The target is a bacterial CoA-binding domain-containing protein.

Target sequence: MKVEGTPFSEDIEWILANCKRIAVFGASPKTDRPSYRIMQFLLEKAYEVIPIRPGVKEILGQRCYPNIQEVPGAIDLALIFRRSEEVPPLVEEAIEKGARAIWMQEGIASSEAFQRAKKGGLKAVMDRCIYKQLKARDG

Starting binder: NNSPAYKEFKKLVKEFYKKYVDDDEELIENLFENLKGEEEIVEEYLKKFKELIAKGDRGAMAKLLQQLFEEAEKIKKKRENQ

All structures and effects on binding described here came from computational prediction, not from laboratory measurement.

## Mutant 1

As I read the prediction, p.Arg58Lys/p.Phe69His was a large loss for binding against the parent, the starting binder. In binder helix 4, Arg58 had packed against the target's Leu90 and formed a salt bridge with its Glu93, which lysine only grazed. Phe69 had covered the target's Pro54 and Gly55, whereas histidine reached only Gly55. Either change could have contributed.

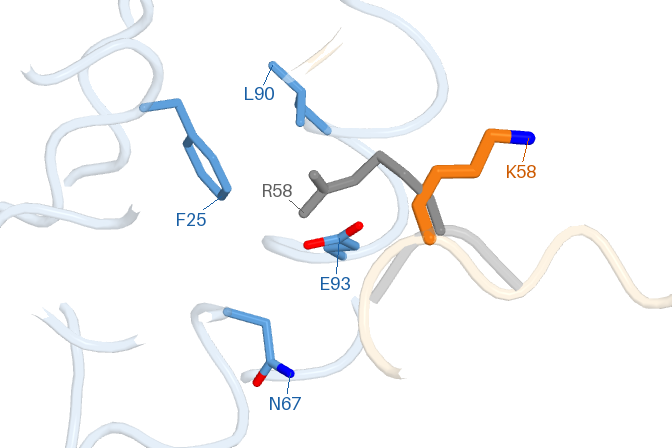
The p.Arg58Lys change near target Leu90 and Glu93, with the old side chain gray, the new one orange and target residues blue. Only one of the repeated predictions is pictured each time, with dashes for its possible hydrogen bonds; a bond that most other predictions lack is treated as absent in the text.

## Mutant 2

For p.Val21Leu/p.Gly59Asn/p.Gln66His, the predicted verdict was neutral, and the parent stayed. In the binder's loop, Leu21 kept valine's contact with target Pro54 but lost those with Arg53 and Arg82. Asn59 added packing on target Asn67 and Glu93, while His66 preserved the hydrogen bond to the target's Gly55 backbone. Gains and losses may have cancelled.

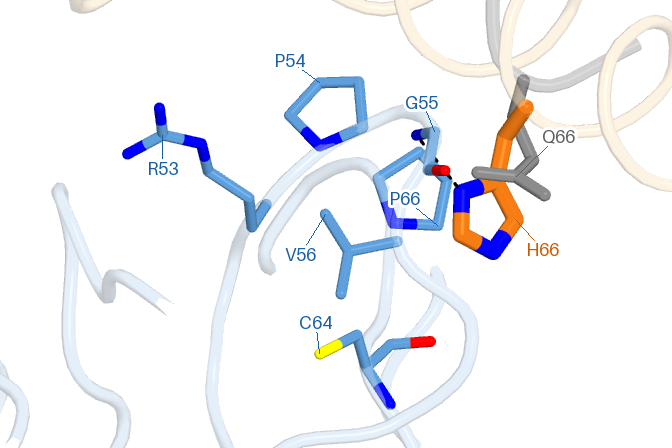
The p.Gln66His change beside target Pro54, Gly55 and Pro66.

## Mutant 3

Relative to the parent, p.Lys18Gln/p.Lys19Ser/p.Phe69Tyr seemed to disfavor complex formation in the model. Both lysines, in binder helix 1, had made backbone hydrogen bonds to target Arg82. Gln18 bonded to Arg83 instead, and the short Ser19 hardly reached Arg82 or the target's Glu86, where lysine had packed. Tyr69 lost target Pro54. I could not single out one cause.

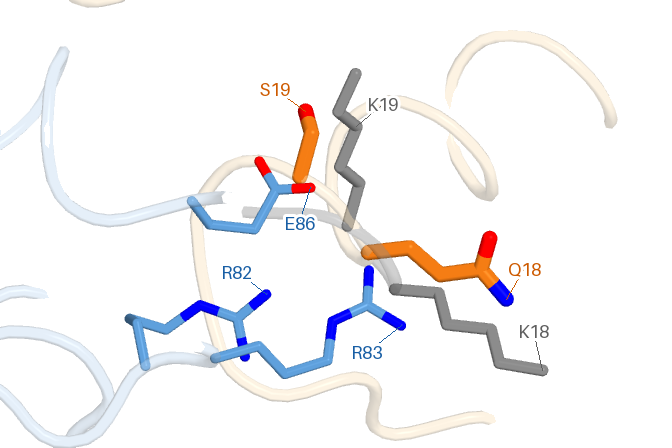
The p.Lys18Gln/p.Lys19Ser changes near target Arg82, Arg83 and Glu86.

## Mutant 4

In simulations of the complex, p.Arg58Met/p.Phe69Gln was predicted to bind less favorably than the parent. Met58 rested on target Pro89 but, being uncharged, could not replace the salt bridge to Glu93. Gln69 gave up the aromatic ring's packing on target Pro54 and only brushed Gly55.

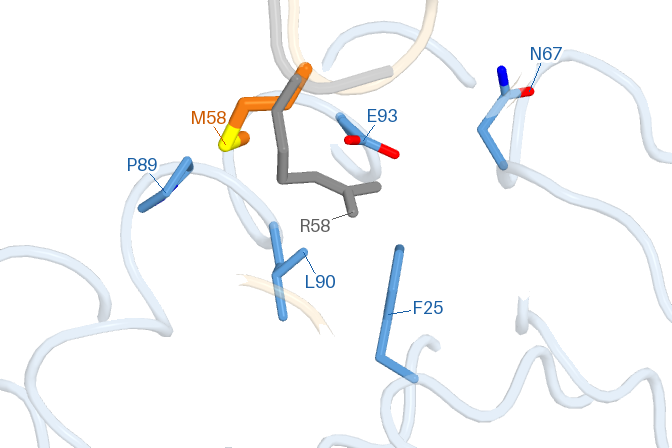
The p.Arg58Met change near target Pro89, Leu90 and Glu93.

## Mutant 5

With p.Gln66His in place, the binder was predicted to hold the target about as before, so the parent stayed. Histidine reproduced glutamine's packing on target Pro54 and Pro66 and its hydrogen bond to the Gly55 backbone. Both side chains can donate a hydrogen bond, which probably made the exchange easy.

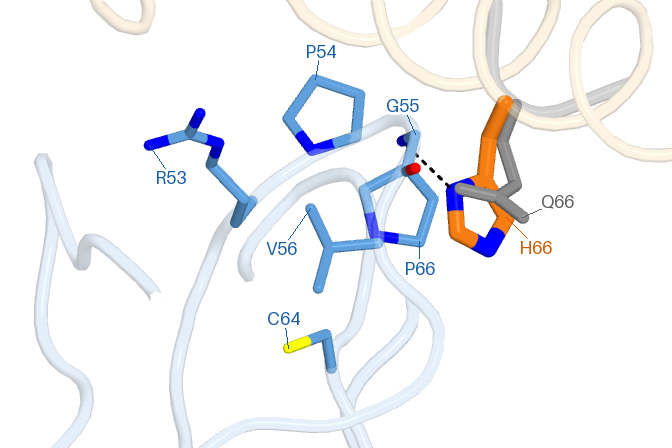
The p.Gln66His change among target Pro54, Gly55 and Pro66.

## Mutant 6

To my eye, p.Gly59Asn was a loss for predicted binding. This helix 4 residue kept its backbone hydrogen bond to target Asn67 and traded the one to Glu93 for packing on both residues. Next door, binder Arg58 came off target Leu90. Those small shifts did not clearly explain the drop.

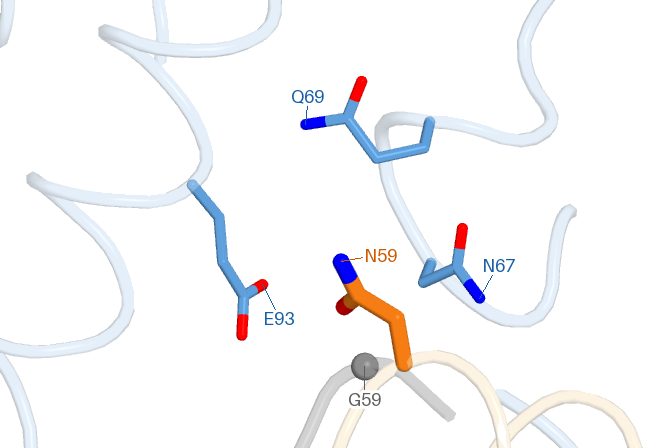
The p.Gly59Asn change near target Asn67 and Glu93.

## Mutant 7

The computed verdict on p.Arg58Lys was a loss. Lysine lost both the salt bridge to target Glu93 and the packing on Leu90, making only glancing contact with Pro89. Positive charge was evidently not enough, and I suspect arginine's longer reach and broad guanidinium group mattered.

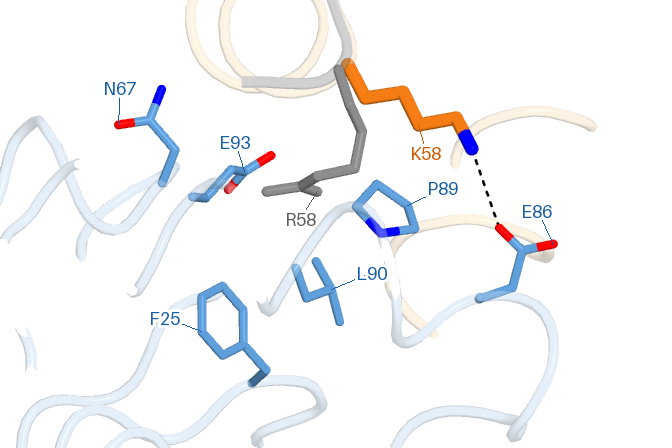
The p.Arg58Lys change near target Pro89, Leu90 and Glu93.

## Mutant 8

Compared with the parent, p.Val21Leu/p.Leu27His/p.Lys78Glu seemed to leave modelled complex formation unaffected, and it was not kept. Residue 21 moved from target Arg53 and Pro54 to Phe81, Arg82 and Arg83. In binder helix 2, His27 hydrogen-bonded to the target's Gly55 backbone, which leucine had scarcely touched. Binder residue 78 made no steady contact either way. Lost contacts, including binder Tyr17's hydrogen bond to target Arg53, may have offset the new ones.

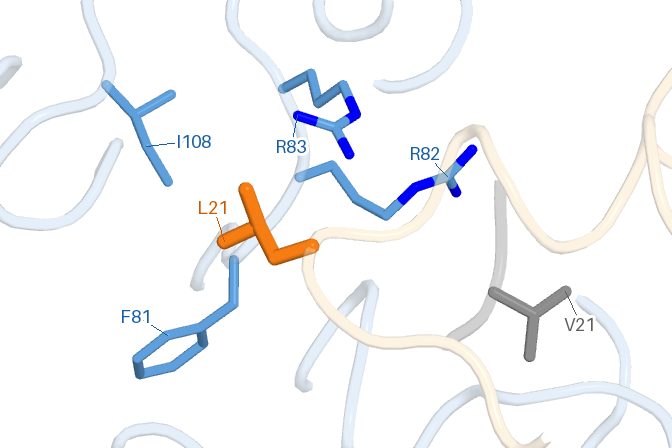
The p.Val21Leu change near target Phe81, Arg82 and Arg83, with the old binder laid onto the new pose.

## Mutant 9

The p.Lys19His/p.Val21Glu/p.Arg58Leu variant was computed to bind less favorably than the parent. His19 still packed on target Glu86 but lost the backbone bond to Arg82. Glu21 left valine's contacts behind and lay against target Arg33. Leu58 touched target Pro89 and had no charge to offer Glu93. That fitted the earlier replacements of Arg58, though the other changes may have shared the cost.

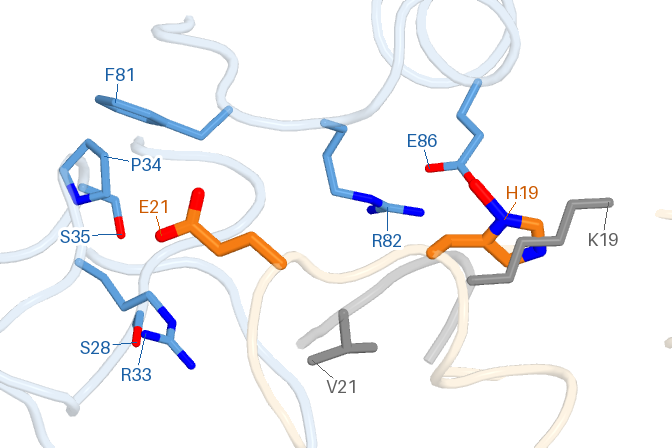
The p.Lys19His/p.Val21Glu changes near target Arg33, Arg82 and Glu86, with the old binder laid onto the new pose.

## Mutant 10

Once p.Lys19His was made alone, the binder was expected to bind much as before, and the parent was retained. Histidine kept the backbone bond to target Arg82 and the packing on Glu86, adding a hydrogen bond to the latter. Meanwhile, binder Asp22 lost its hydrogen bond to target Ser28, perhaps cancelling any benefit.

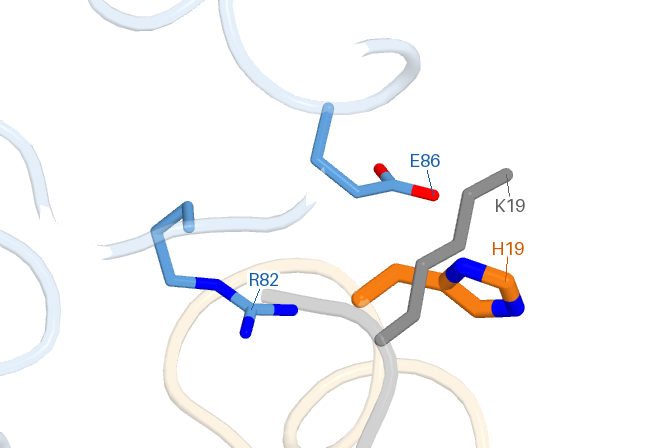
The p.Lys19His change beside target Arg82 and Glu86.

## Mutant 11

The way I see it, p.Gly59Asn/p.Gln66His was a gain for predicted binding, and it became the parent. Asn59 packed on target Asn67 and kept the backbone bond to it, though not to Glu93. His66 retained glutamine's contacts. Binder Ala62 and Lys63 gained packing on target Pro66, and the backbone bond to target Arg82 passed from binder Lys18 and Lys19 to Tyr20. Neither change had helped alone, so the pair may have seated helix 4 better together.

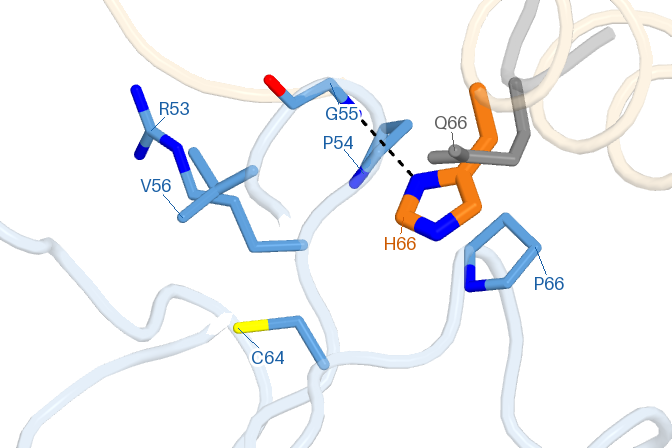
The p.Gln66His change against target Pro54, Gly55 and Pro66.

## Mutant 12

For p.Tyr6Ser/p.Leu27His/p.Glu33Lys, the modelled verdict was a gain, and all three were carried forward. His27 again replaced leucine's marginal contact with a hydrogen bond to the target's Gly55 backbone, something a hydrocarbon side chain cannot make. Binder residues 6 and 33 had no steady target contact before or after. Histidine was the most visible explanation, but it was never tested alone.

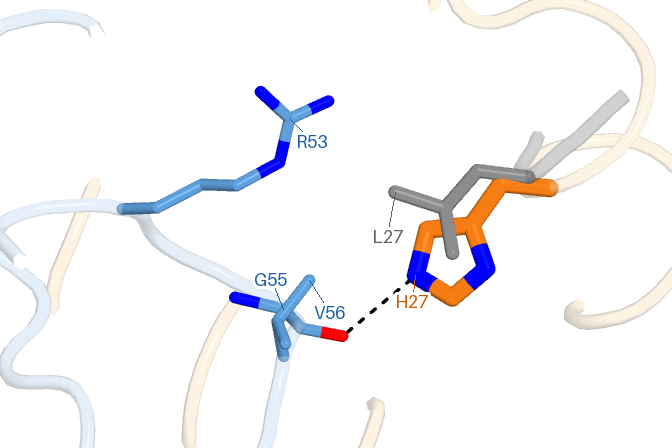
The p.Leu27His change near target Arg53, Gly55 and Val56.

## Mutant 13

Against the new parent, p.Asp24Glu/p.Asn59Asp appeared to disfavor the predicted complex. In the binder's loop, Asp24 had formed salt bridges with target Lys30 and Arg53. The longer glutamate made neither, despite having the same charge. Asp59 kept its contacts with target Asn67 but put a negative charge near Glu93. Both lost attraction and added repulsion were plausible causes.

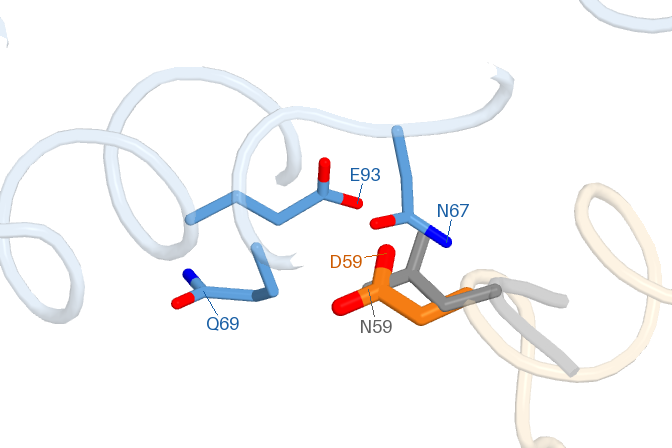
The p.Asn59Asp change near target Asn67 and Glu93.

## Mutant 14

In simulations, p.Arg58Lys/p.His66Gln/p.Phe69His was predicted to bind far less favorably than the parent. The model could not place the binder with confidence, so I could not interpret new contacts. The replaced residues had supplied the salt bridge to target Glu93 and contacts with Pro54, Gly55, Pro66 and Pro89. The same changes at 58 and 69 had also been very costly in mutant 1.

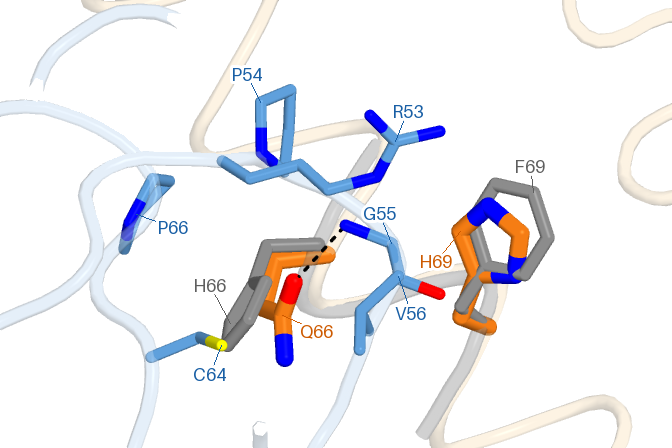
The p.His66Gln/p.Phe69His changes near target Pro54, Gly55 and Pro66.

## Mutant 15

Once p.Val21Leu was introduced, the binder was predicted to bind more tightly, and this became the parent. Leucine left target Arg53 and Pro54 to pack on Phe81, Arg82 and Arg83, while binder Phe16 took up contact with Pro54. Binder Asp22 and Asp24 lost their salt bridges to target Arg53. The larger hydrophobic side chain probably suited the phenyl ring and the arginines' aliphatic stems. Leucine had appeared in two neutral mutants, so its benefit seemed to depend on the surrounding sequence.

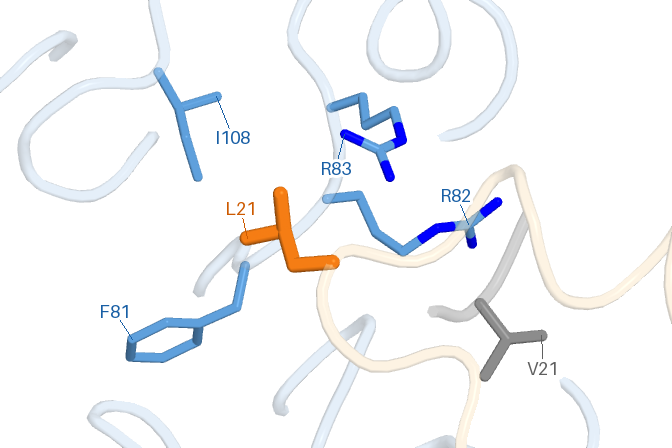
The p.Val21Leu change against target Phe81, Arg82 and Arg83, with the old binder laid onto the new pose.

## Mutant 16

I read p.Arg58His/p.Asn59Ser/p.His66Gln as a large loss for predicted binding. In this parent, Arg58 formed its salt bridge with target Glu86, whereas His58 made no steady contact. Ser59 added a hydrogen bond to target Asn67 but lost the packing on Glu93, and Gln66 matched histidine's contacts. I suspected the missing arginine most, although the mutant also broke up the pair from mutant 11.

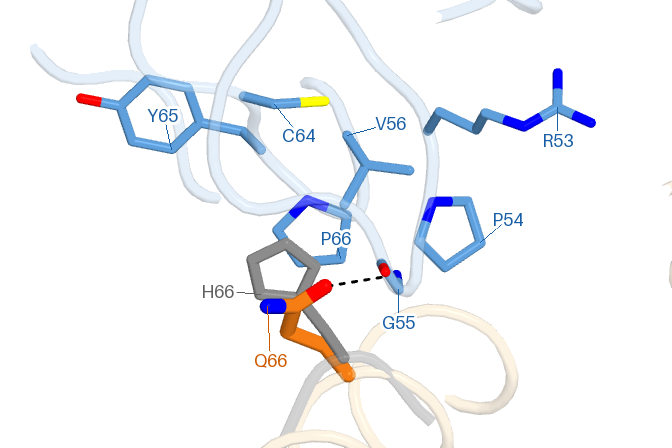
The p.His66Gln change beside target Gly55 and Pro66.

## Mutant 17

The computed verdict on p.Asp22Arg was a large loss. From the binder's loop, Asp22 had formed salt bridges with target Lys30 and Arg33, a hydrogen bond to Ser28 and a backbone bond to Arg53. Arginine made no steady contact, and binder Asp24 also lost target Lys30. Reversing the charge most likely pushed the loop away from this basic patch.

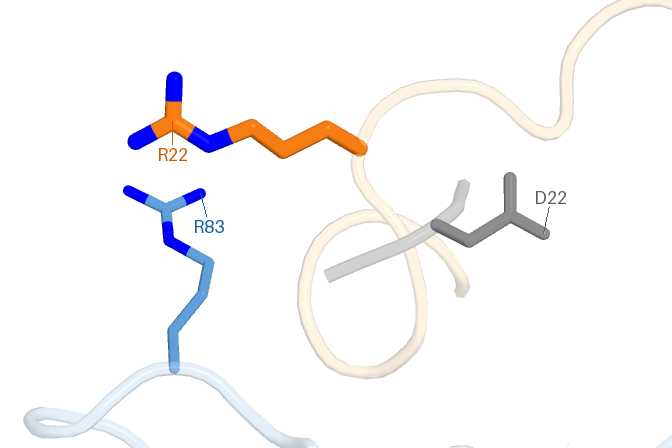
The p.Asp22Arg change shown with target Arg83, with the old binder laid onto the new pose.

## What the target wants

The best design was mutant 15, carrying p.Tyr6Ser/p.Val21Leu/p.Leu27His/p.Glu33Lys/p.Gly59Asn/p.Gln66His. It was predicted to bind far better than the starting binder, with a confidently modelled interface.

Final binder: NNSPASKEFKKLVKEFYKKYLDDDEEHIENLFKNLKGEEEIVEEYLKKFKELIAKGDRNAMAKLLHQLFEEAEKIKKKRENQ

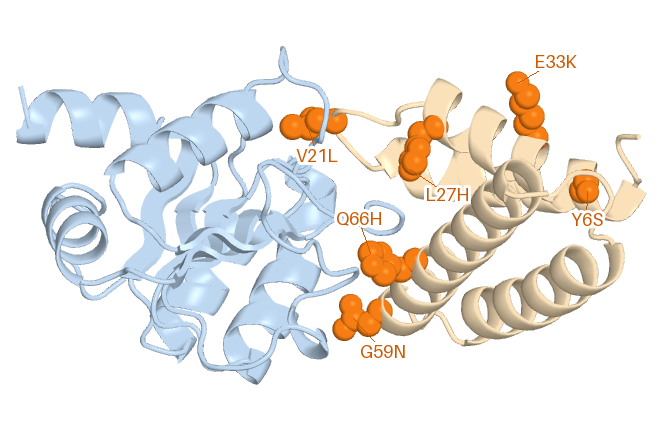
The final complex, with the target pale blue, the binder pale orange and side chains that differ from the start as orange spheres.

The predictions favored an acidic binder loop, with Asp22 facing the target's Ser28, Lys30 and Arg33, and Asp24 facing Lys30. In the final sequence, they also favored leucine at binder position 21, against target Phe81, Arg82 and Arg83.

The target's Pro54–Gly55 segment was covered by the binder's aromatic Phe16, Tyr17, Tyr20 and Phe69, while binder His27 and His66 hydrogen-bonded to the Gly55 backbone. Along helix 4, the predictions favored arginine at 58, within reach of target Glu86 or Glu93, and asparagine at 59, against target Asn67, when paired with His66. Binder Lys63 held a salt bridge to target Glu70, though it was never varied.

The clearest changes to avoid were arginine at binder position 22 and replacement of Arg58, even by lysine. Replacing Phe69, lengthening Asp24 and placing an acid at 59 also accompanied predicted losses, but only in combination with other changes.